Side-chain replacements in a nanobody against methylmalonyl-CoA epimerase

The starting design is a 113-residue nanobody (VHH) modelled against methylmalonyl-CoA epimerase from a Euryarchaeota archaeon. All structures and rankings here come from computation, and no affinity has been measured.

Target sequence: MIGPAHHVGIAVKRLEDGVVPYRALGFEPASMEDIPSEGVRAAFLLAGGVQIELLESLRPDGVIARFIERRGEGLHHLAFATDDIRTAMTRLQTGGLELVDTEPRRGAHGRLVAFVHPRTAHGVLIELVQESALSRKPATQRD

Starting nanobody: QVQLQESGGGLVQAGGSLRLSCAASGNTFSLLIMGWYRQAPGKEREFVAAIDVWDDTDYADSVKGRFTISRDNAKNTVYLQMNSLKPEDTAVYYCASGSLDYWGQGTQVTVSS

Modelled complex:
């Protein structure tokens, strides 16, 4: 099953500047981290049930840098949670959506991720995220 | 894991054409944008062309109008169509992911005058 919304990925030139509008909305970064395998530095802001993920490129020719060069700063992708990413991918393909990924990819914190191609999604890059059992520990650690 | 494999290089006379292919296996965030770079003997690698998942393209000035980058997601393959080749296009051509963390082995293109 797919849902709920997991996060919104937003391309920014610099995290320090990118957080400013969200602070004005009343949100503070919960954490920041480098993700060298994806060539980005990220800030994570909690917005109720949805996370805002600001992305700054670590390199001038990385994915986020190229996106900004062509489209400016702004929305890069929408992510939705799933408890079974392989079944979700098959269901979406059967429903006529095109996937960027042929198999789920391992992401940060043991997650599995896959992208839906924007061609069949009205130009929106969609990410599916399956949290690992470890990253979704019972509420004893997160309450 | 991402693996990139180039093919299609060779020897061609000036004014000729070649089509390079880059087969990608595995998937990562870095594969959302793919590109071609080249390195001539004694020079630094230089950007040639890039394409993203929205099919937007970018080209180095030296190749605009002669080279075309394209993408076939069903085959997980990126192409570089090179027309009107010049001796100065002689180089090893590399396929790369957008973060430059993943590179192919390179394919030699030699343009004779």
């Amino acid at each position: 099953m797919i849902g709920p919304a997991h996060h919104v990925g937003i391309a920014v030139k610099r995290l320090e500047d990118g957080v400013v509008p969200y602070r004005a909305l009343g949100f503070e970064p919960a954490s920041m981290e480098d993700i060298p395998s994806e060539g980005v530095r990220a800030a994570f802001l909690l917005a109720g049930g949805v996370q805002i993920e600001l992305l700054e490129s670590l390199r001038p020719d990385g994915v986020i840098a190229r996106f900004i060069e062509r489209r400016g700063e702004g929305l890069h992708h929408l992510a939705f949670a799933t408890d079974d990413i392989r079944t979700a991918m098959t269901r979406l393909q059967t429903g006529g959506l095109e996937l960027v990924d042929t198999e789920p990819r391992r992401g940060a914190h043991g997650r599995l991720v896959a992208f839906v191609h924007p061609r069949t999604a009205h130009g929106v890059l969609i990410e599916l995220v399956q949290e690992s059992a470890l990253s979704r520990k019972p509420a004893t650690q997160r309450d | 894991q991402v693996q990139l494999q180039e093919s299609g290089g060779g020897l061609v006379q000036a004014g000729g054409s070649l089509r390079l292919s880059c087969a990608a296996s595995g998937n990562t965030f870095s594969l959302l944008i793919m590109g071609w770079y080249r390195q001539a003997p004694g020079k630094e690698r230089e950007f040639v062309a890039a394409i993203d998942v929205w099919d937007d393209t970018d080209y180095a000035d030296s190749v605009k109008g002669r080279f075309t980058i394209s993408r076939d997601n069903a085959k997980n393959t990126v192409y570089l169509q090179m027309n009107s080749l010049k001796p100065e296009d002689t180089a090893v051509y590399y396929c790369a992911s957008g973060s430059l963390d993943y590179w192919g082995q390179g394919t030699q293109v030699t343009v004779s005058s």

Residues are numbered sequentially along each chain, without an antibody numbering scheme. In the nanobody's CDR1, F29, L32 and I33 gather around target V63, which lies in a helix. In CDR2, V53 and W54 cover target P118 and L125, while D55, D56 and D58 form salt bridges with target R119, R70, R71 and R66. CDR3 meets the target loop bearing R59 and D61.

Each candidate alters the nanobody and is compared with the working design, the best one so far, beginning with the starting sequence.

What does T28->D do in CDR1, where the threonine rests against target R105?

Prediction: The modelled interaction gets weaker, and the replacement is dropped. Aspartate might seem a natural partner for arginine, but the candidate cannot be placed reliably on the target, so there is no evidence of a salt bridge. Threonine's compact, partly nonpolar shape may suit this spot better than a charge.

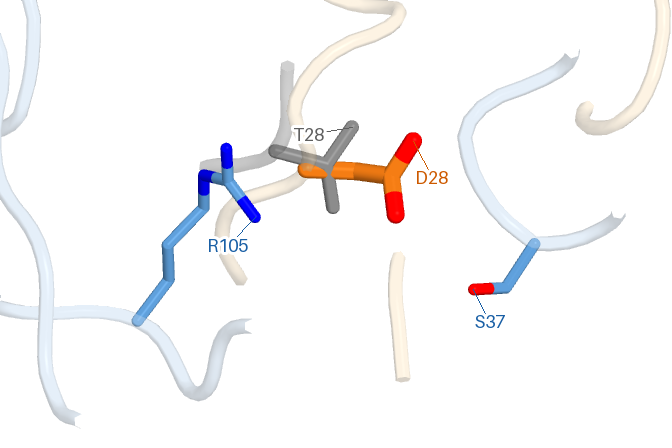
T28->D beside target S37 and R105, with the old side chain in gray, the new one in orange and target residues in blue. Dashes in these pictures mark polar contacts in a single prediction; the text goes by what most predictions agree on, which may be fewer bonds.

Binder D52, in CDR2, only grazes target R70. How does D52->Y fare?

Prediction: It ranks far worse and is discarded. With no dependable model of the complex, the cause is uncertain. The ring may crowd the loop, or the lost negative charge may matter near the target's arginines.

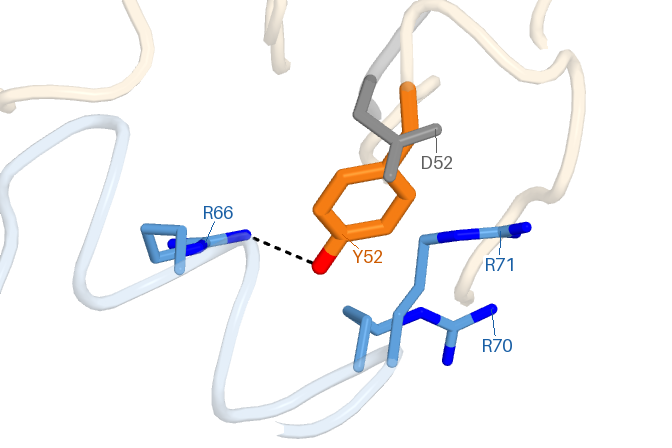
D52->Y with target R66, R70 and R71.

Binder F29 lies against target E38, V63, I64, H76 and F115, while binder V53 touches target V100, P118 and L125 and hydrogen-bonds to H117 through its backbone. What follows from F29->L + V53->I?

Prediction: Predicted binding is sharply reduced, no clear binding arrangement emerges, and neither replacement is kept. Leucine may underfill the space of the ring, or isoleucine may crowd that of the valine. Their effects cannot be separated.

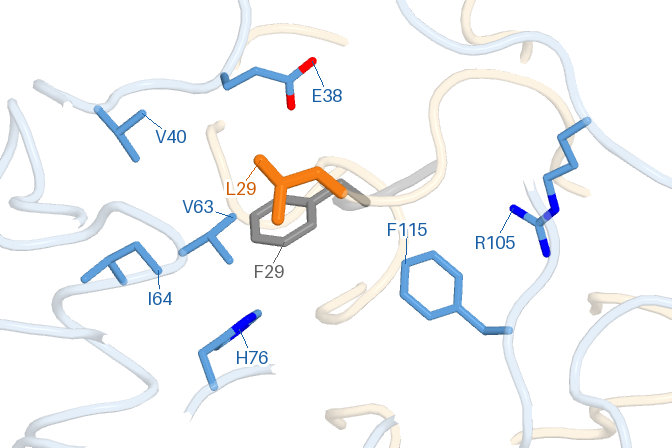
F29->L among target E38, V63, I64, H76 and F115.

In CDR1, I33 sits against V63 and R66 of the target helix. What happens with I33->L?

Prediction: Predicted affinity increases, and L33 enters the working design. Leucine touches the same target residues, so the contacts alone do not explain the gain. Branching one carbon farther from the backbone may let it settle more comfortably against the valine and the arginine's nonpolar stem.

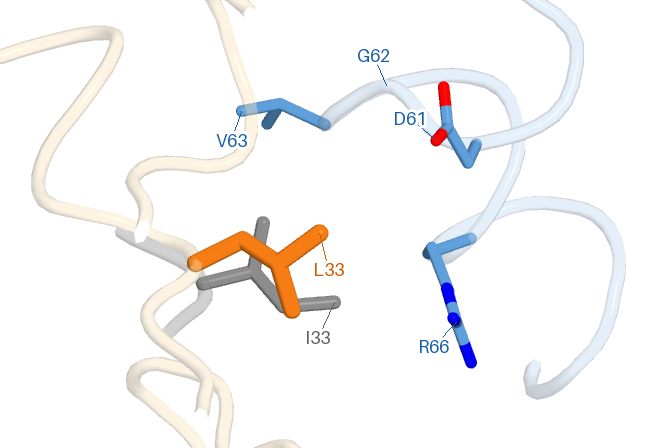
I33->L next to target V63 and R66.

Its neighbour, binder L32, nestles against target V63, F115 and L125. What is the effect of L32->H?

Prediction: The modelled interaction gets much weaker, leaving the nanobody's placement uncertain, so L32 stays. A flat, polar imidazole probably matches these hydrophobic residues poorly in both shape and chemistry.

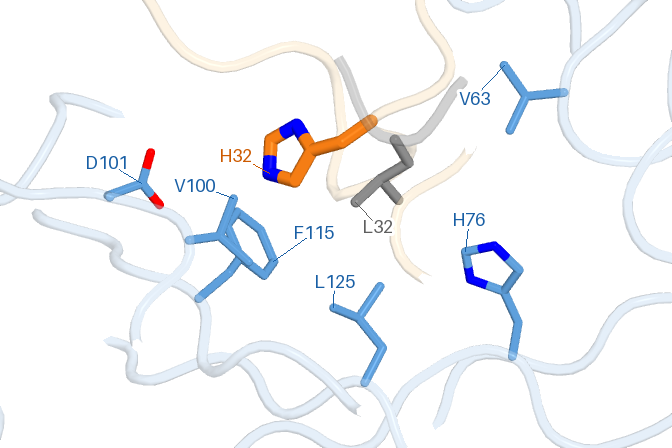
L32->H with target V63, F115 and L125.

In CDR2, V53 contacts target H117, P118 and L125. W54 lies against target F67, R71, P118 and L125 and hydrogen-bonds to the backbone of G123. How does V53->L + W54->Q compare?

Prediction: The pair ranks far worse and is set aside, with no trustworthy complex to inspect. Exchanging a broad aromatic surface for a polar amide is a plausible cause, although the larger side chain at 53 could also be responsible.

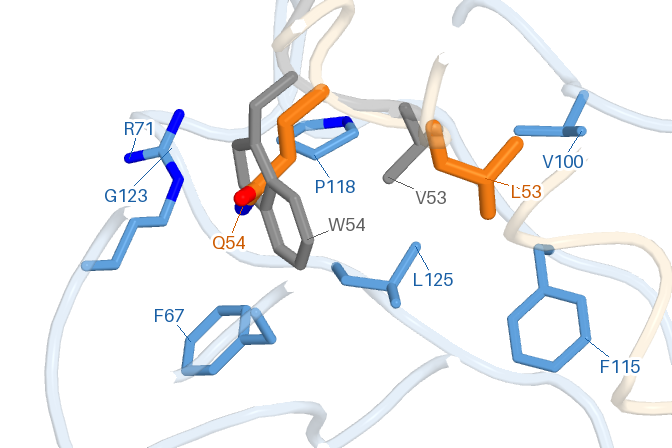
V53->L + W54->Q near target F67, R71, V100, P118 and L125.

Binder L31 makes only glancing contact with target R105. What comes of L31->P in CDR1?

Prediction: Predicted binding is essentially unchanged, and the working design keeps leucine. Proline rests against target V100 and R105, but binder G26 loses its backbone hydrogen bond to R105 and binder T28 loses touch with target F115. The gains and losses may cancel.

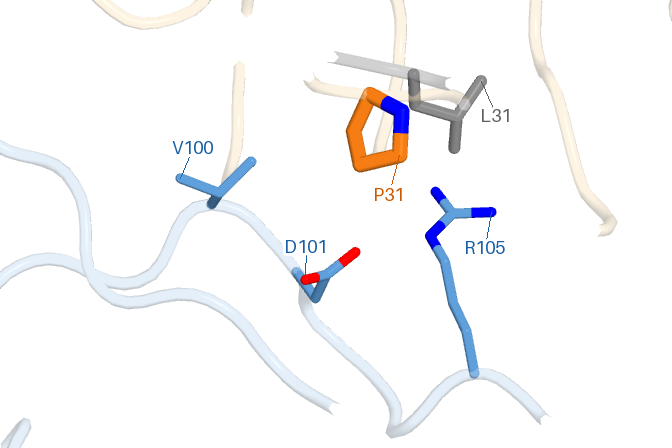
L31->P with target V100, D101 and R105.

In CDR3 of the working design, L100 just brushes target R59. What does L100->Y bring?

Prediction: The candidate ranks about the same and is not adopted. Tyrosine lies along target R59, D61 and G62 and hydrogen-bonds to the D61 backbone, while binder S99 gives up its backbone hydrogen bond to R59. New contacts on this polar loop may simply substitute for the old one.

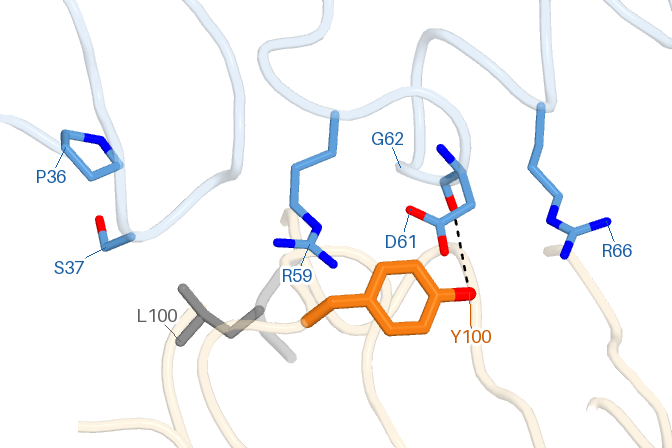
L100->Y beside target R59, D61 and G62.

The backbone of binder G26 hydrogen-bonds to target R105, and binder W54 still sits among target F67, R71, P118, G123 and L125. What is the result of G26->E + W54->L?

Prediction: Predicted affinity decreases steeply, the complex is poorly defined, and both replacements are dropped. Glycine may allow a backbone shape that glutamate resists, and leucine lacks the flat face of an aromatic ring. Either could account for the loss.

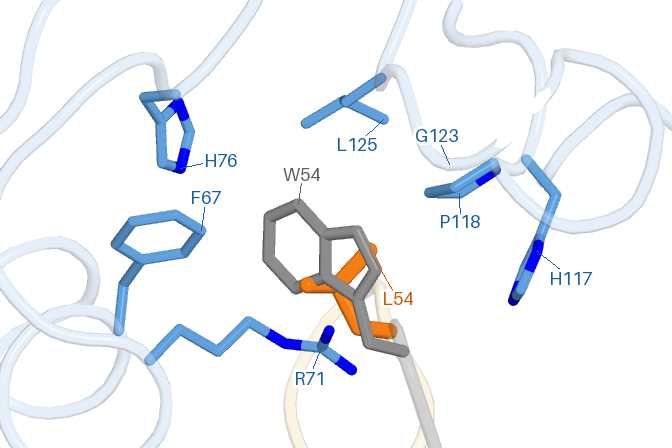
W54->L with target F67, R71, P118, G123 and L125.

How does L100->W fare, in place of the CDR3 leucine that skims target R59?

Prediction: The modelled interaction holds about level, so L100 remains. Tryptophan contacts target D61 and hydrogen-bonds to both its side chain and its backbone, and binder W54 picks up contact with target H76. As with tyrosine, extra contacts bring no clear benefit, which suggests a tolerant position.

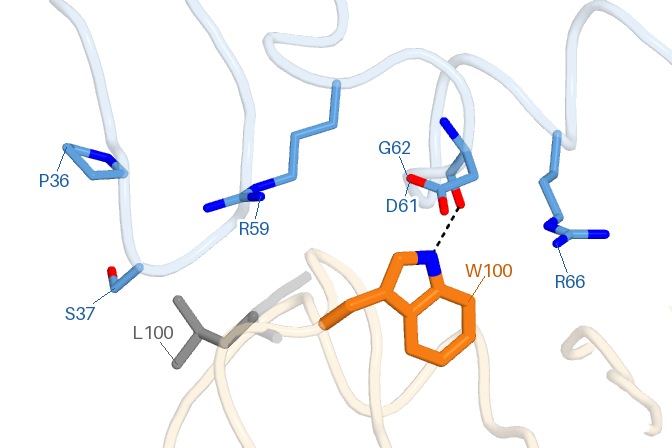
L100->W near target R59, D61 and G62.

What about L32->F, in place of the CDR1 leucine that meets target V63, F115 and L125?

Prediction: Predicted binding is greatly reduced, with no convincing placement, and leucine is retained. Phenylalanine is hydrophobic, so polarity cannot explain both this result and the histidine one. The space probably accommodates a ring poorly.

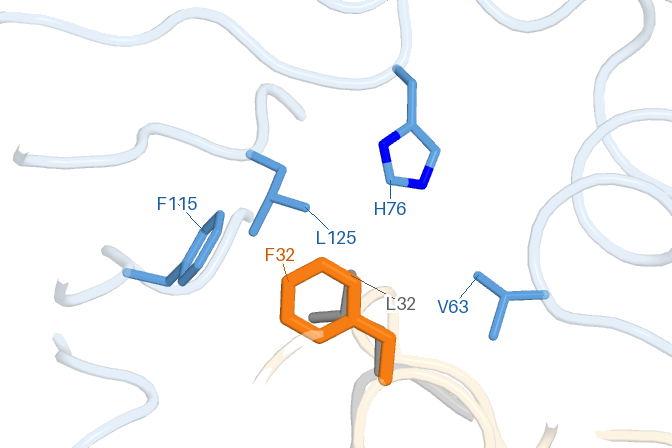
L32->F among target V63, H76, F115 and L125.

Binder S30 scarcely reaches target V63, while binder W54 contacts target F67, R71, P118 and L125 and hydrogen-bonds to the G123 backbone. What happens with S30->N + W54->F?

Prediction: The modelled interaction gets stronger, and both replacements join L33 in the working design. N30 hydrogen-bonds to the backbone of target S37. F54 keeps the tryptophan's packing partners without the G123 bond, and binder L33 now reaches target G62.

The gain comes despite binder L32 losing target L125, binder V53 losing target P118, and binder D56 losing its salt bridge to target R70. Neither replacement can be credited alone, but the G123 bond appears dispensable with an aromatic ring in place.

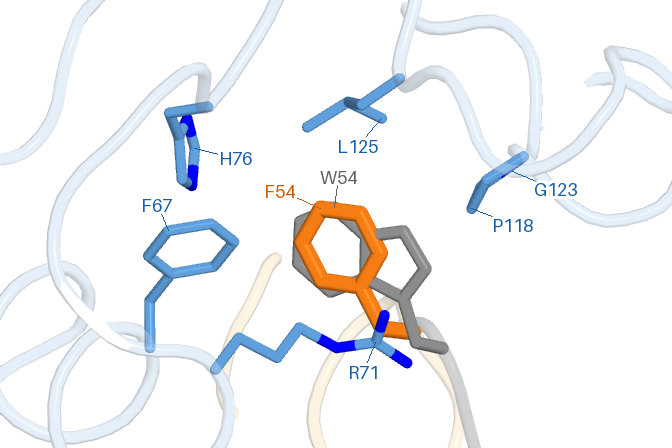
W54->F with target F67, R71, H76, P118 and L125.

In CDR3, G98 lies at the fringe of target D61, G62 and V63. What does G98->M do?

Prediction: The candidate ranks worse, so glycine stays. Methionine reaches target E38, G39 and V63, but framework residue F47 of the binder loses contact with target R66. The added bulk may nudge the nanobody out of position or restrict the CDR3 backbone.

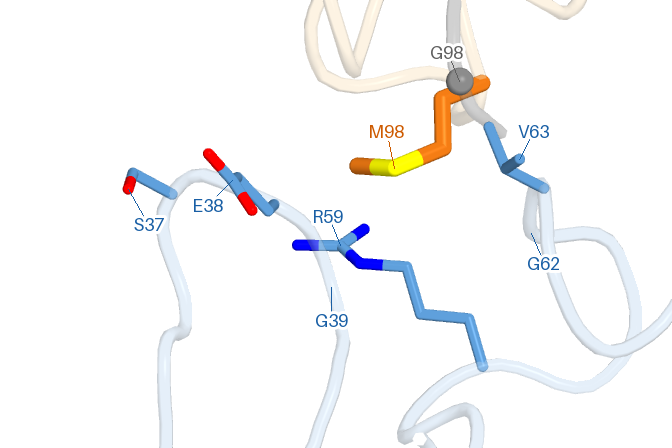
G98->M near target E38, G39, G62 and V63.

In CDR2, D58 forms a salt bridge with target R66 and also lies near the like charge of target E69. What follows from D58->F?

Prediction: Predicted binding is improved, and F58 is carried forward. The ring lies across target R66, E69 and R70. In the binder's framework, Y37 gains a hydrogen bond to target D61, while N76 loses one to target T102. Relief from charge repulsion, together with packing along the stems of these long side chains, probably outweighs the lost salt bridge.

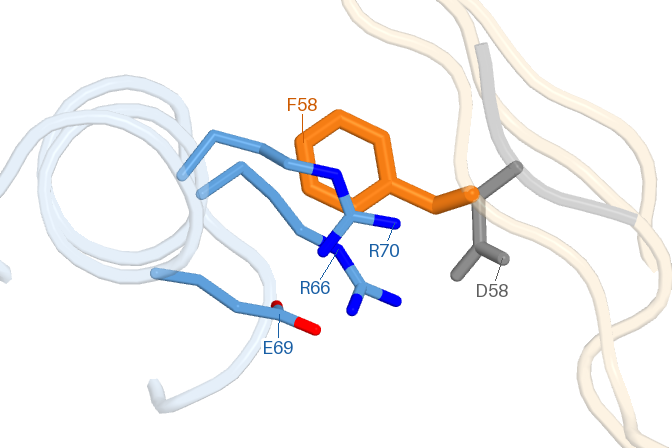
D58->F against target R66, E69 and R70.

Binder L33 now touches target G62, V63 and R66. What is the effect of L33->A?

Prediction: Predicted affinity decreases markedly, and L33 is kept. Alanine reaches only target V63, and a backbone hydrogen bond gained between binder S99 and target R59 does not compensate. Alongside the isoleucine result, this suggests that the position needs both nonpolar bulk and a suitable shape.

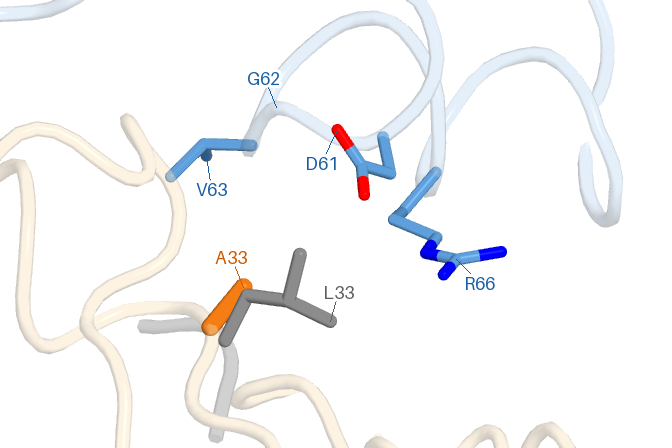
L33->A with target G62, V63 and R66.

Binder L32 currently rests against target V63 and F115. How does L32->V compare?

Prediction: It ranks far worse and is not taken up. Valine touches the same residues, and binder D55 even gains a hydrogen bond to target H117, so the contacts do not account for the drop. The shorter side chain may fill the space loosely. With histidine and phenylalanine also disfavored, the site seems to select for leucine's size and shape.

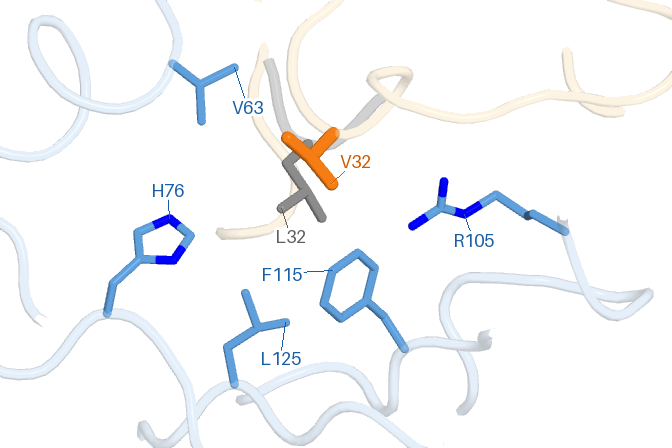
L32->V beside target V63, F115 and L125.

The best design overall carries S30->N + I33->L + W54->F + D58->F. It ranks far better than the starting design, and its interface is predicted with confidence.

Final nanobody: QVQLQESGGGLVQAGGSLRLSCAASGNTFNLLLMGWYRQAPGKEREFVAAIDVFDDTFYADSVKGRFTISRDNAKNTVYLQMNSLKPEDTAVYYCASGSLDYWGQGTQVTVSS

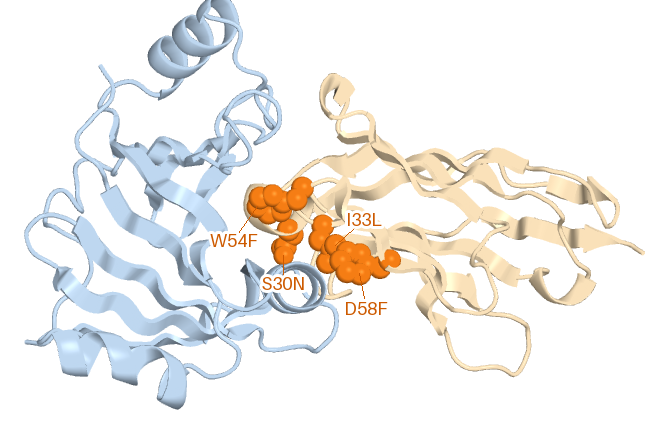
The whole final complex, with the target in pale blue, the binder in pale orange and the side chains that differ from the start as orange spheres.

For this target, the predictions favor closely fitted hydrophobic side chains along the helix from V63 to R71 and the neighbouring surface at F115, P118 and L125. The clearest preferences are leucine at binder positions 32 and 33, and phenylalanine over aspartate at 58, where target E69 sits beside the arginines. An aromatic ring at binder 54, with F29 and V53 retained, also appears favorable, though these positions were only changed in pairs.

Polar contacts surround that core in the final model. Binder N30 bonds to the backbone of target S37, and binder D55, D56 and D101 pair with target R119, R71 and R59, respectively. Binder positions 31 and 100 tolerate the replacements tried without benefiting from them.

The predictions argue against rings or a shorter branch at binder 32, alanine at 33, aspartate at 28, tyrosine at 52 and methionine at 98. They reward a good fit in the core more consistently than added contacts around its edge.